# Substitutions in a nanobody designed against an archaeal NifU domain

The target was the NIF system FeS cluster assembly NifU C-terminal domain-containing protein from a Thermoprotei archaeon.

Target sequence: MRPNNCKASYGDRYEKNRASPNIMDALREKIERAIDIYNRYRAPEAIASLISIDNKKVIIKFKGPFCVGCGISDWIEDFKYVLLEEFGMDTEIMELKEVRNEDSRWIIAIFKLLNP

Starting nanobody (both chains numbered sequentially): QVQLQESGGGLVQAGGSLRLSCAASGSTDNILAMGWYRQAPGKEREFVAGILGESYTEYADSVKGRFTISRDNAKNTVYLQMNSLKPEDTAVYYCAVELLRNNVTWSDLFGDYQYWGQGTQVTVSS

The two are predicted to dock like this:
Amino acid sequence: MRPNNCKASYGDRYEKNRASPNIMDALREKIERAIDIYNRYRAPEAIASLISIDNKKVIIKFKGPFCVGCGISDWIEDFKYVLLEEFGMDTEIMELKEVRNEDSRWIIAIFKLLNP
Amino acid sequence: QVQLQESGGGLVQAGGSLRLSCAASGSTDNILAMGWYRQAPGKEREFVAGILGESYTEYADSVKGRFTISRDNAKNTVYLQMNSLKPEDTAVYYCAVELLRNNVTWSDLFGDYQYWGQGTQVTVSS
Repeated sequence: MRPNNCKASYGDRYEKNRASPNIMDALREKIERAIDIYNRYRAPEAIASLISIDNKKVIIKFKGPFCVGCGISDWIEDFKYVLLEEFGMDTEIMELKEVRNEDSRWIIAIFKLLNP
Repeated sequence: QVQLQESGGGLVQAGGSLRLSCAASGSTDNILAMGWYRQAPGKEREFVAGILGESYTEYADSVKGRFTISRDNAKNTVYLQMNSLKPEDTAVYYCAVELLRNNVTWSDLFGDYQYWGQGTQVTVSS
């Protein structure tokens, strides 16, 4: 069973689960589409992936060469821009966490949802 | 404020297993991360395992493949399943919680815990 994305319907039905996604499924779908948009024009310099989502916040991992360059926060803010401009989702970046493994580094960002 | 109640420590023979639990209570709405640290006699406290959100986990190299951190669906309790225990795992194990802050900060992942338990002793005999 695929995670909540717009294509992963199970071929089937009038049933409530199929025809009308719940609020969290709709939110997850928007976030996954935002990730696809971000990665389309930011990869391979920065690649976003979803860590966690709930009704108050979204946690995104960003990895790539941008982690060792200048302007790291601008790359993270570009994701905020995608959410706002493409989906009308206003957010606030609450926290940035650096993750280091020997030869690699990535950034985890926590986005608070302002108008879910 | 968050209060942490650890349990599950004890004496076990090498090769055995233990499961630690840590229940968080109080102002738990904003828990971002939970984790486990340990301190052996004469040593510095060291990271063991952490969980961010509901499912993103990291482990110290010394415990990978043997220990598993998990969090229940109620989100207020974190567990550490410890398998294939070695005498070197003997330590006081501490639960820790990080709350999400209201302003932008930089931190290391699993490096910014504000609340700590009193610890539970794990002793692994050879």

All structures and binding outcomes below were predicted by computation, and none was measured.

## Step 1. V104P+W106I+S107T

With V104P+W106I+S107T, the nanobody was expected to be a stronger binder, and it became the parent. In CDR3, the smaller I106 retained tryptophan's packing against target I72, L96 and I107. T107 preserved serine's hydrogen bonds to target K97 and the L96 and E98 backbone. Proline, which lacks an amide hydrogen, gave up the backbone bond from position 104 to target M94, but binder N103 took it over. Binder R101 and N102 gained hydrogen bonds to target E95 and E92, while binder T105 lost its bond to target L96. The rearranged strand pairing may explain the gain.

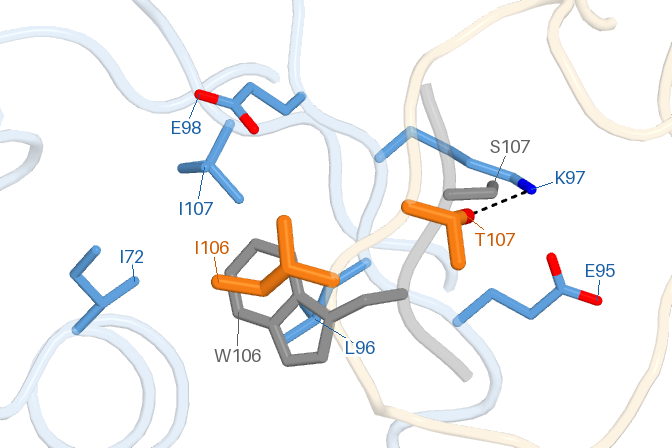
W106I and S107T near target I72, L96, K97 and E98, with old side chains gray, new ones orange and target residues blue. Each close-up shows one of several predicted models, with close polar atoms joined by dashes; the text counts only contacts that most of the models share.

## Step 2. E98W+N103M+D108H

E98W+N103M+D108H gave a much weaker expected binder, with no reliable binding geometry. In the parent's CDR3, E98 formed a salt bridge with target K97, N103 paired with the target M94 backbone, and D108 lay near the like-charged target E98. Losing the salt bridge may have outweighed any relief of repulsion.

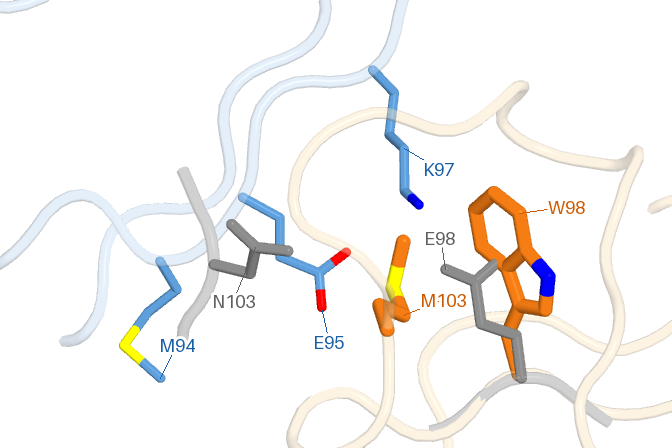
N103M and E98W overlaid on the parent's pose, near target M94, E95 and K97.

## Step 3. G53Y+N102Q+I106L

Expected binding was essentially unchanged by G53Y+N102Q+I106L, so the parent was kept. In CDR2, Y53 added packing against target K57, I59 and I110, but binder L32 and L100 lost contact with I110. Q102 exchanged the hydrogen bond to target E92 for a backbone bond to E95. L106 left target I72 while still contacting L96 and I107. Gains and losses may have cancelled.

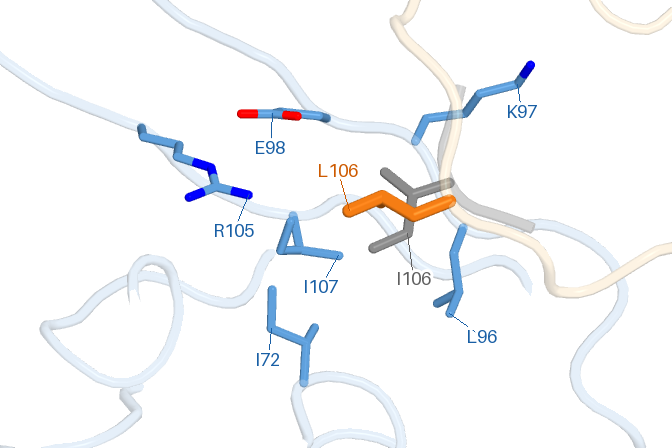
I106L among target I72, L96, K97, E98 and I107.

## Step 4. L32D+L52I+G53F+T105A

The L32D+L52I+G53F+T105A variant was expected to be a far weaker binder. In CDR1, D32 abandoned target I110, forming a salt bridge with K97 beside the like-charged E95. I52 moved from target I59 and I108 to K97. F53 reached target K57 and I110, and A105, like threonine, only grazed L96. The new contacts apparently could not replace two leucines seated on hydrophobic surface.

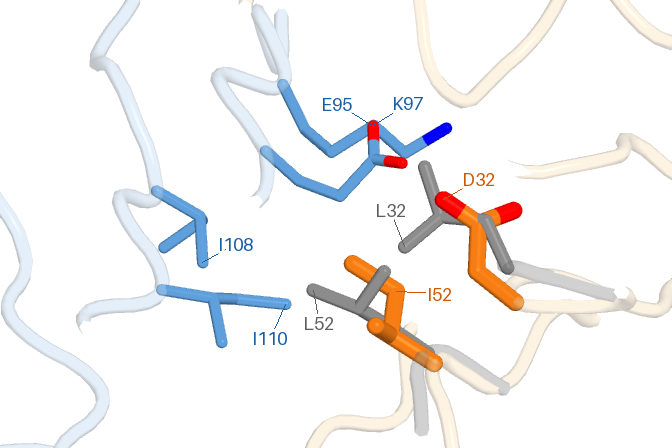
L32D and L52I near target E95, K97, I108 and I110, with the parent overlaid on the new pose.

## Step 5. Y56R+T105S+L109H

Y56R+T105S+L109H also produced a much weaker expected binder, which could not be placed confidently. In the parent, Y56 in CDR2 packed against target I51 and I108, and L109 in CDR3 against K97 and V99, whereas T105 made little contact. Charged or polar replacements were probably ill suited to these largely nonpolar contacts.

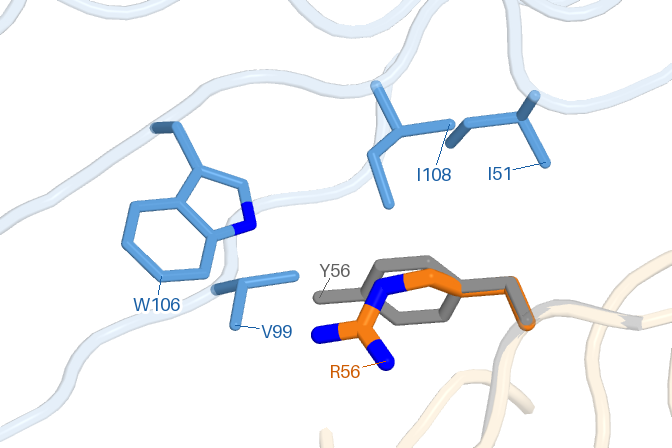
Y56R overlaid on the parent's pose, near target I51, V99, W106 and I108.

## Step 6. G53A+T107I+D108E+D112N

G53A+T107I+D108E+D112N was expected to yield a stronger binder and was carried forward as the parent. I107 lost threonine's hydrogen bond to target K97 but kept the backbone bonds to L96 and E98, suggesting that the hydroxyl was dispensable. E108 no longer made aspartate's close like-charge approach to target E98. A53 lightly touched target S52 and I59, and N112 brushed K97. Reduced repulsion from this acidic strand may have helped, although no substitution was isolated.

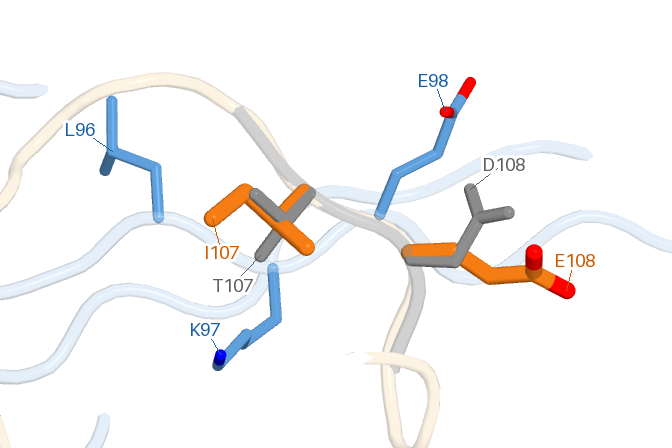
T107I and D108E beside target L96, K97 and E98.

## Step 7. Y56F+E98Y+L109I

The outcome of Y56F+E98Y+L109I was a far weaker expected binder. F56 retained hydrophobic packing but lacked tyrosine's hydrogen bond to target W106. Binder Y98 packed against and hydrogen-bonded to target E95 and K97, at the cost of the salt bridge. I109 kept leucine's contacts and added target I108. The extra packing evidently did not compensate, perhaps because the lost polar interactions mattered more.

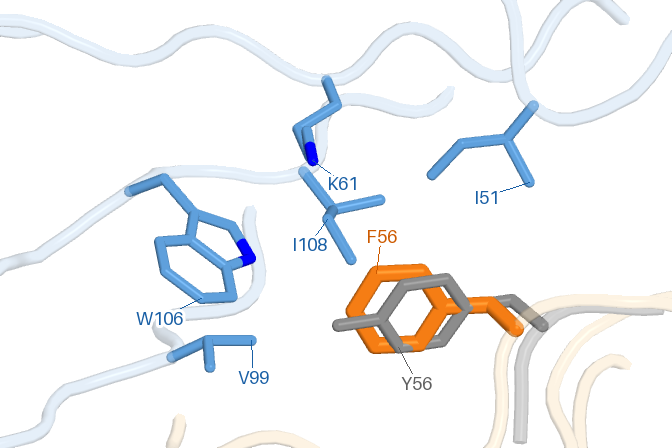
Y56F near target I51, V99, W106 and I108.

## Step 8. T105F+I107P+L109Q

After T105F+I107P+L109Q, the nanobody was expected to be a much weaker binder. P107 packed against target L96 and I107 but lost both backbone bonds. Q109 lost its backbone bond to target E98 and its packing on K97 and V99, while F105 made only glancing contacts. Binder I106 also left target I72 and L96. Proline probably interrupted the strand pairing.

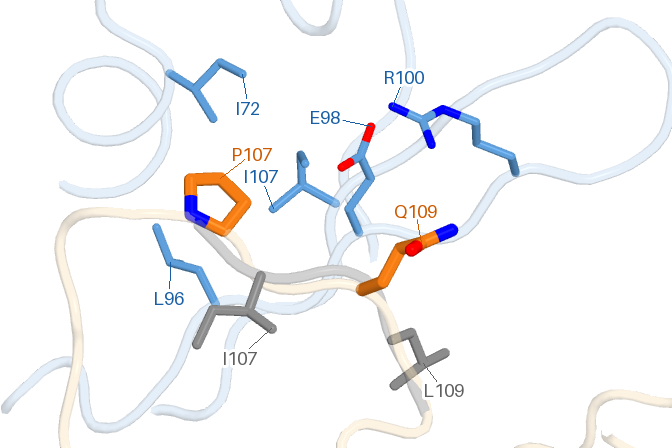
I107P and L109Q near target L96, E98 and I107, with the parent overlaid on the new pose.

## Step 9. L32A+L52N+Y56F+N102Y

L32A+L52N+Y56F+N102Y left a far weaker expected binder with no dependable pose. The substitutions shortened or made polar the leucines that had covered target I110, I59 and I108. They also replaced the side chains hydrogen-bonded to target W106 and E92. Any of these changes could have contributed.

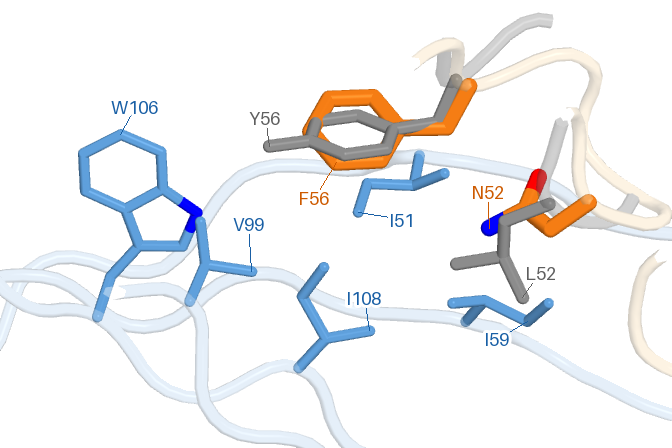
Y56F and L52N overlaid on the parent's pose, near target I51, I59, W106 and I108.

## Step 10. L52I+Y56D+R101V+N103S

A much weaker binder was expected from L52I+Y56D+R101V+N103S. I52 kept target I108 but lost I59. D56 gained a salt bridge with target K61 while giving up I108 and the hydrogen bond to W106. V101 preserved the backbone bond to target E95, but S103 lost that to M94. As in step 4, a new salt bridge accompanied poorer coverage of the target's isoleucines.

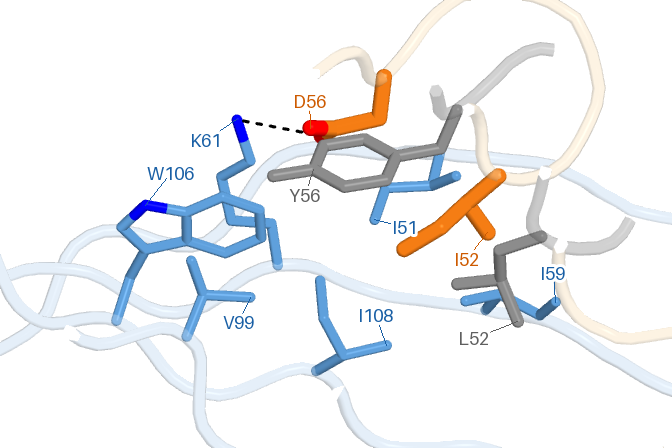
Y56D and L52I near target I51, I59, K61, W106 and I108.

## Step 11. L52V+N103D+N112W

L52V+N103D+N112W made the nanobody a weaker expected binder. The shorter V52 scarcely reached target I59 and no longer packed against I108, a plausible cause. D103 maintained the backbone bond to target M94, although neighbouring binder N102 lost its bond to target E92. W112 found no stable partner.

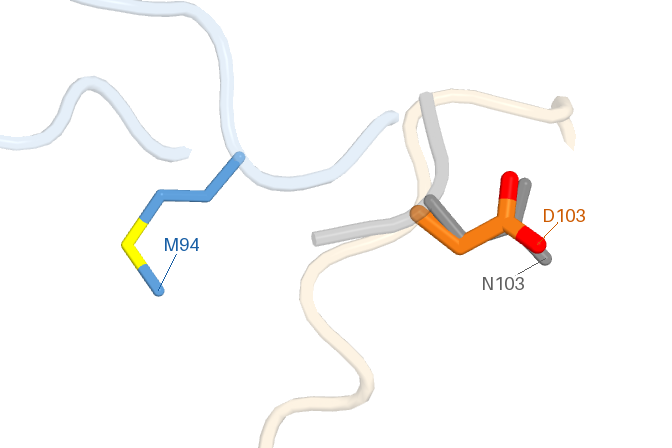
N103D beside target M94.

## Step 12. N103L+P104R+I106Y

The variant carrying N103L+P104R+I106Y was expected to be a far weaker binder. L103 kept the backbone bond to target M94, R104 added another, and binder T105 regained its bond to target L96. Y106 contacted the same target residues as isoleucine. These contacts did not explain the decline.

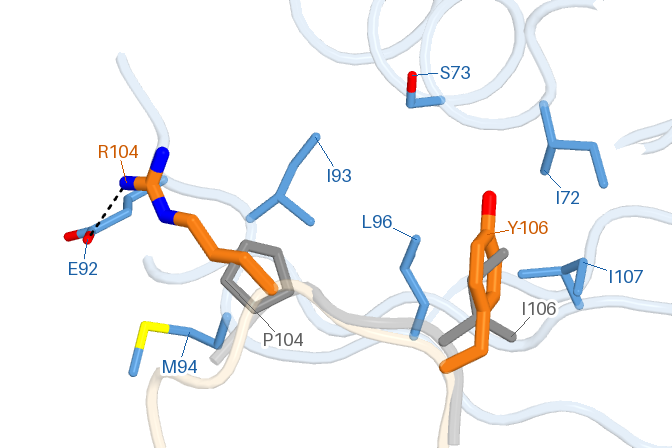
I106Y and P104R near target I72, I93, M94, L96 and I107.

## Step 13. D29E+L99Y+I107F

With D29E+L99Y+I107F, a weaker binder was expected. In CDR1, E29 lost a marginal contact with target K56. Y99 remained peripheral to target E95, and F107 kept both backbone bonds. The cost may have arisen nearby, where binder R101 approached the like-charged target K97 and binder N102 traded its bond to target E92 for one to E95.

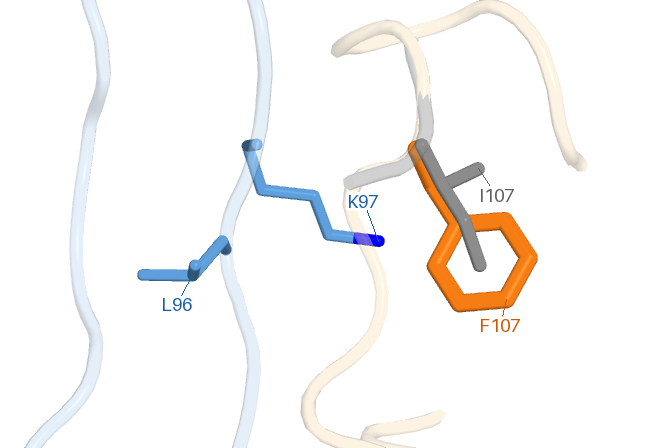
I107F beside target L96 and K97.

## Step 14. L52F+A53D+E58R+P104Y

L52F+A53D+E58R+P104Y resulted in a much weaker expected binder. F52 still packed against target I59 and I108, D53 hydrogen-bonded to S52, and R58 lost a slight contact with V99. Y104 went beyond proline's light contacts, packing against target S73, I93 and L96 and hydrogen-bonding to E77. The added contacts left the loss unexplained, though proline may have helped to shape the loop.

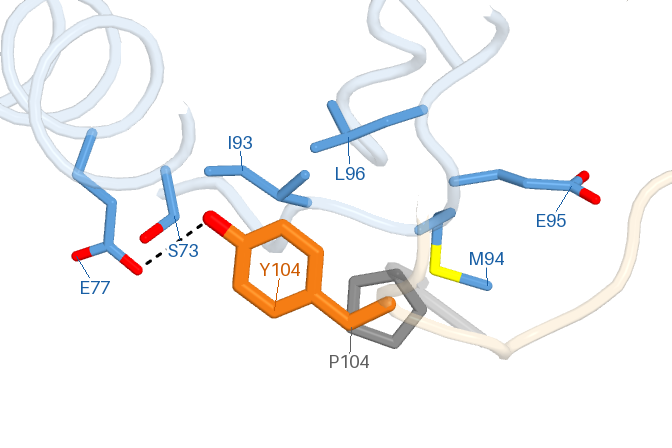
P104Y near target S73, E77, I93 and L96.

## Step 15. L99W+R101S+N103Y+I107E

The CDR3 combination L99W+R101S+N103Y+I107E was expected to be a far weaker binder, and its placement was uncertain. L99 had been peripheral, but the other three positions had supplied backbone bonds to target M94, E95, L96 and E98. The new side chains may have disturbed this pairing, with E107 also adding negative charge near an acidic strand.

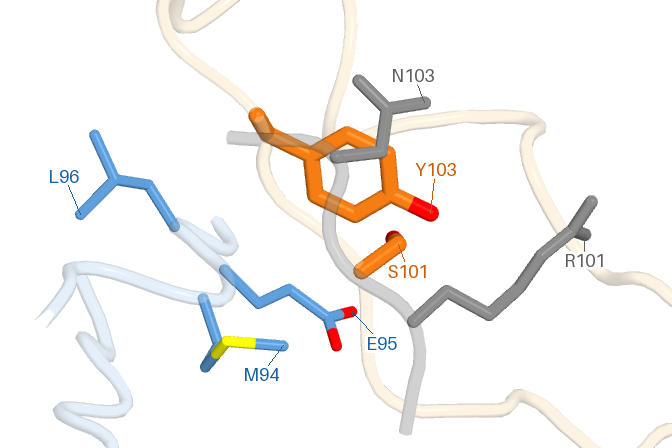
R101S and N103Y near target M94, E95 and L96.

## Step 16. N30W+P104Q+I107W

N30W+P104Q+I107W gave a weaker expected binder. In CDR1, W30 packed against target K56 and K112, where asparagine had no stable contact. Q104 added packing on target I93 and a backbone bond to M94. W107 kept its backbone bonds and packed against target E95. Binder Y56, however, lost target I108, which may have outweighed these additions.

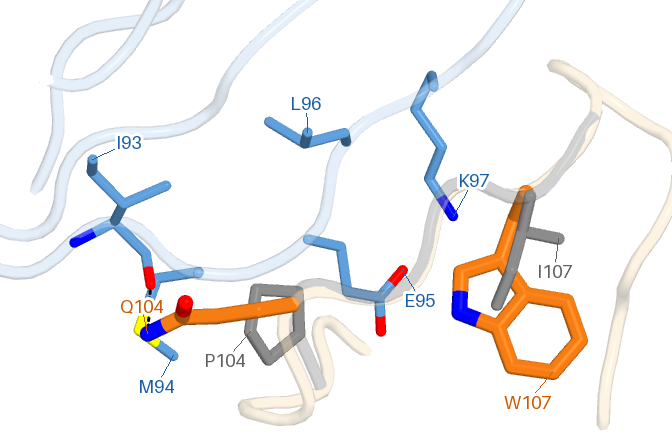
I107W and P104Q near target I93, M94, E95 and L96.

## Step 17. N103P+T105S+L109Y+N112T

Following N103P+T105S+L109Y+N112T, the expected binder was much weaker, and its pose shifted. P103 packed against target M94 without the backbone bond. Y109 moved from target K97 and V99 to S73, I93 and L96, and its backbone paired with L96 instead of E98. S105 and T112 made little or no contact. Binder R101 and N102 lost their hydrogen bonds, consistent with CDR3 slipping out of register.

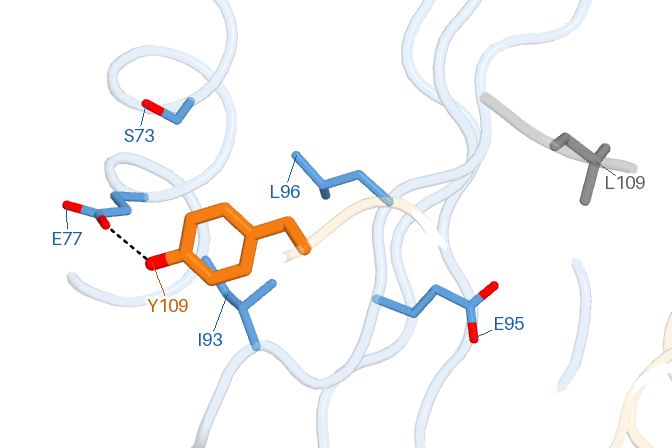
L109Y near target S73, E77, I93 and L96, with the parent overlaid on the new pose.

## Step 18. L32R+L52D+E98T+L109R

L32R+L52D+E98T+L109R was expected to be a far weaker binder and adopted no credible pose. Three leucines that had contacted target I110, I59, I108 and V99 became charged, and the salt bridge partner of target K97 was removed. Burying charges against this nonpolar surface would probably be costly.

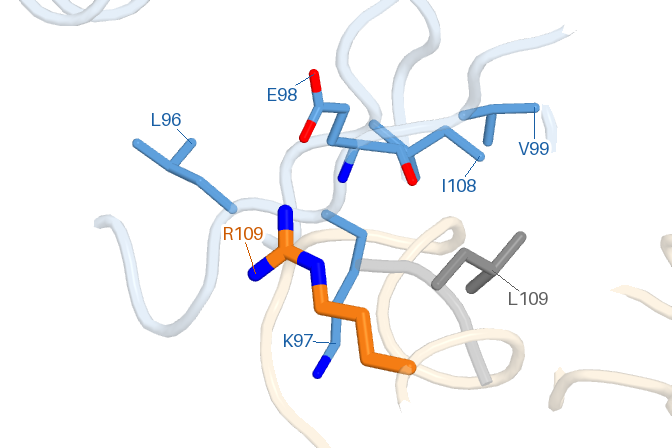
L109R overlaid on the parent's pose, near target K97, E98, V99 and I108.

## Final design and target preferences

The best design was that of step 6, carrying G53A+V104P+W106I+S107I+D108E+D112N relative to the start. It was expected to be a much stronger binder than the starting nanobody, with moderate confidence in the predicted interface.

Final sequence: QVQLQESGGGLVQAGGSLRLSCAASGSTDNILAMGWYRQAPGKEREFVAGILAESYTEYADSVKGRFTISRDNAKNTVYLQMNSLKPEDTAVYYCAVELLRNNPTIIELFGNYQYWGQGTQVTVSS

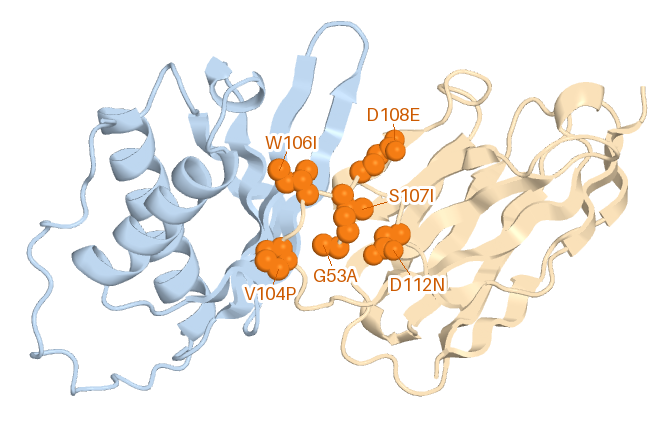
The final complex, with the target pale blue, the binder pale orange and side chains differing from the start as orange spheres.

Because substitutions were always combined, preferences at single positions remain inferences. The predictions favored a CDR3 paired along the target strand from M94 to E98, through the backbones of binder R101, N103, I107 and L109. Proline was accommodated at binder position 104, but abolished backbone bonds at 103 and 107.

They also favored hydrophobic coverage by binder L32 and L100 on target I110, L52 on I59 and I108, I106 on I72, L96 and I107, and L109 on K97 and V99. Binder Y56 combined packing on target I51 and I108 with a hydrogen bond to W106. The favored polar contacts also included binder E98 with target K97, and binder N102 with target E92.

The predictions disfavored replacing binder L32, L52, Y56, E98 or L109, even conservatively, and especially putting charged or polar residues in place of the leucines. Extra aromatic bulk or new salt bridges did not improve predicted binding in the combinations tried.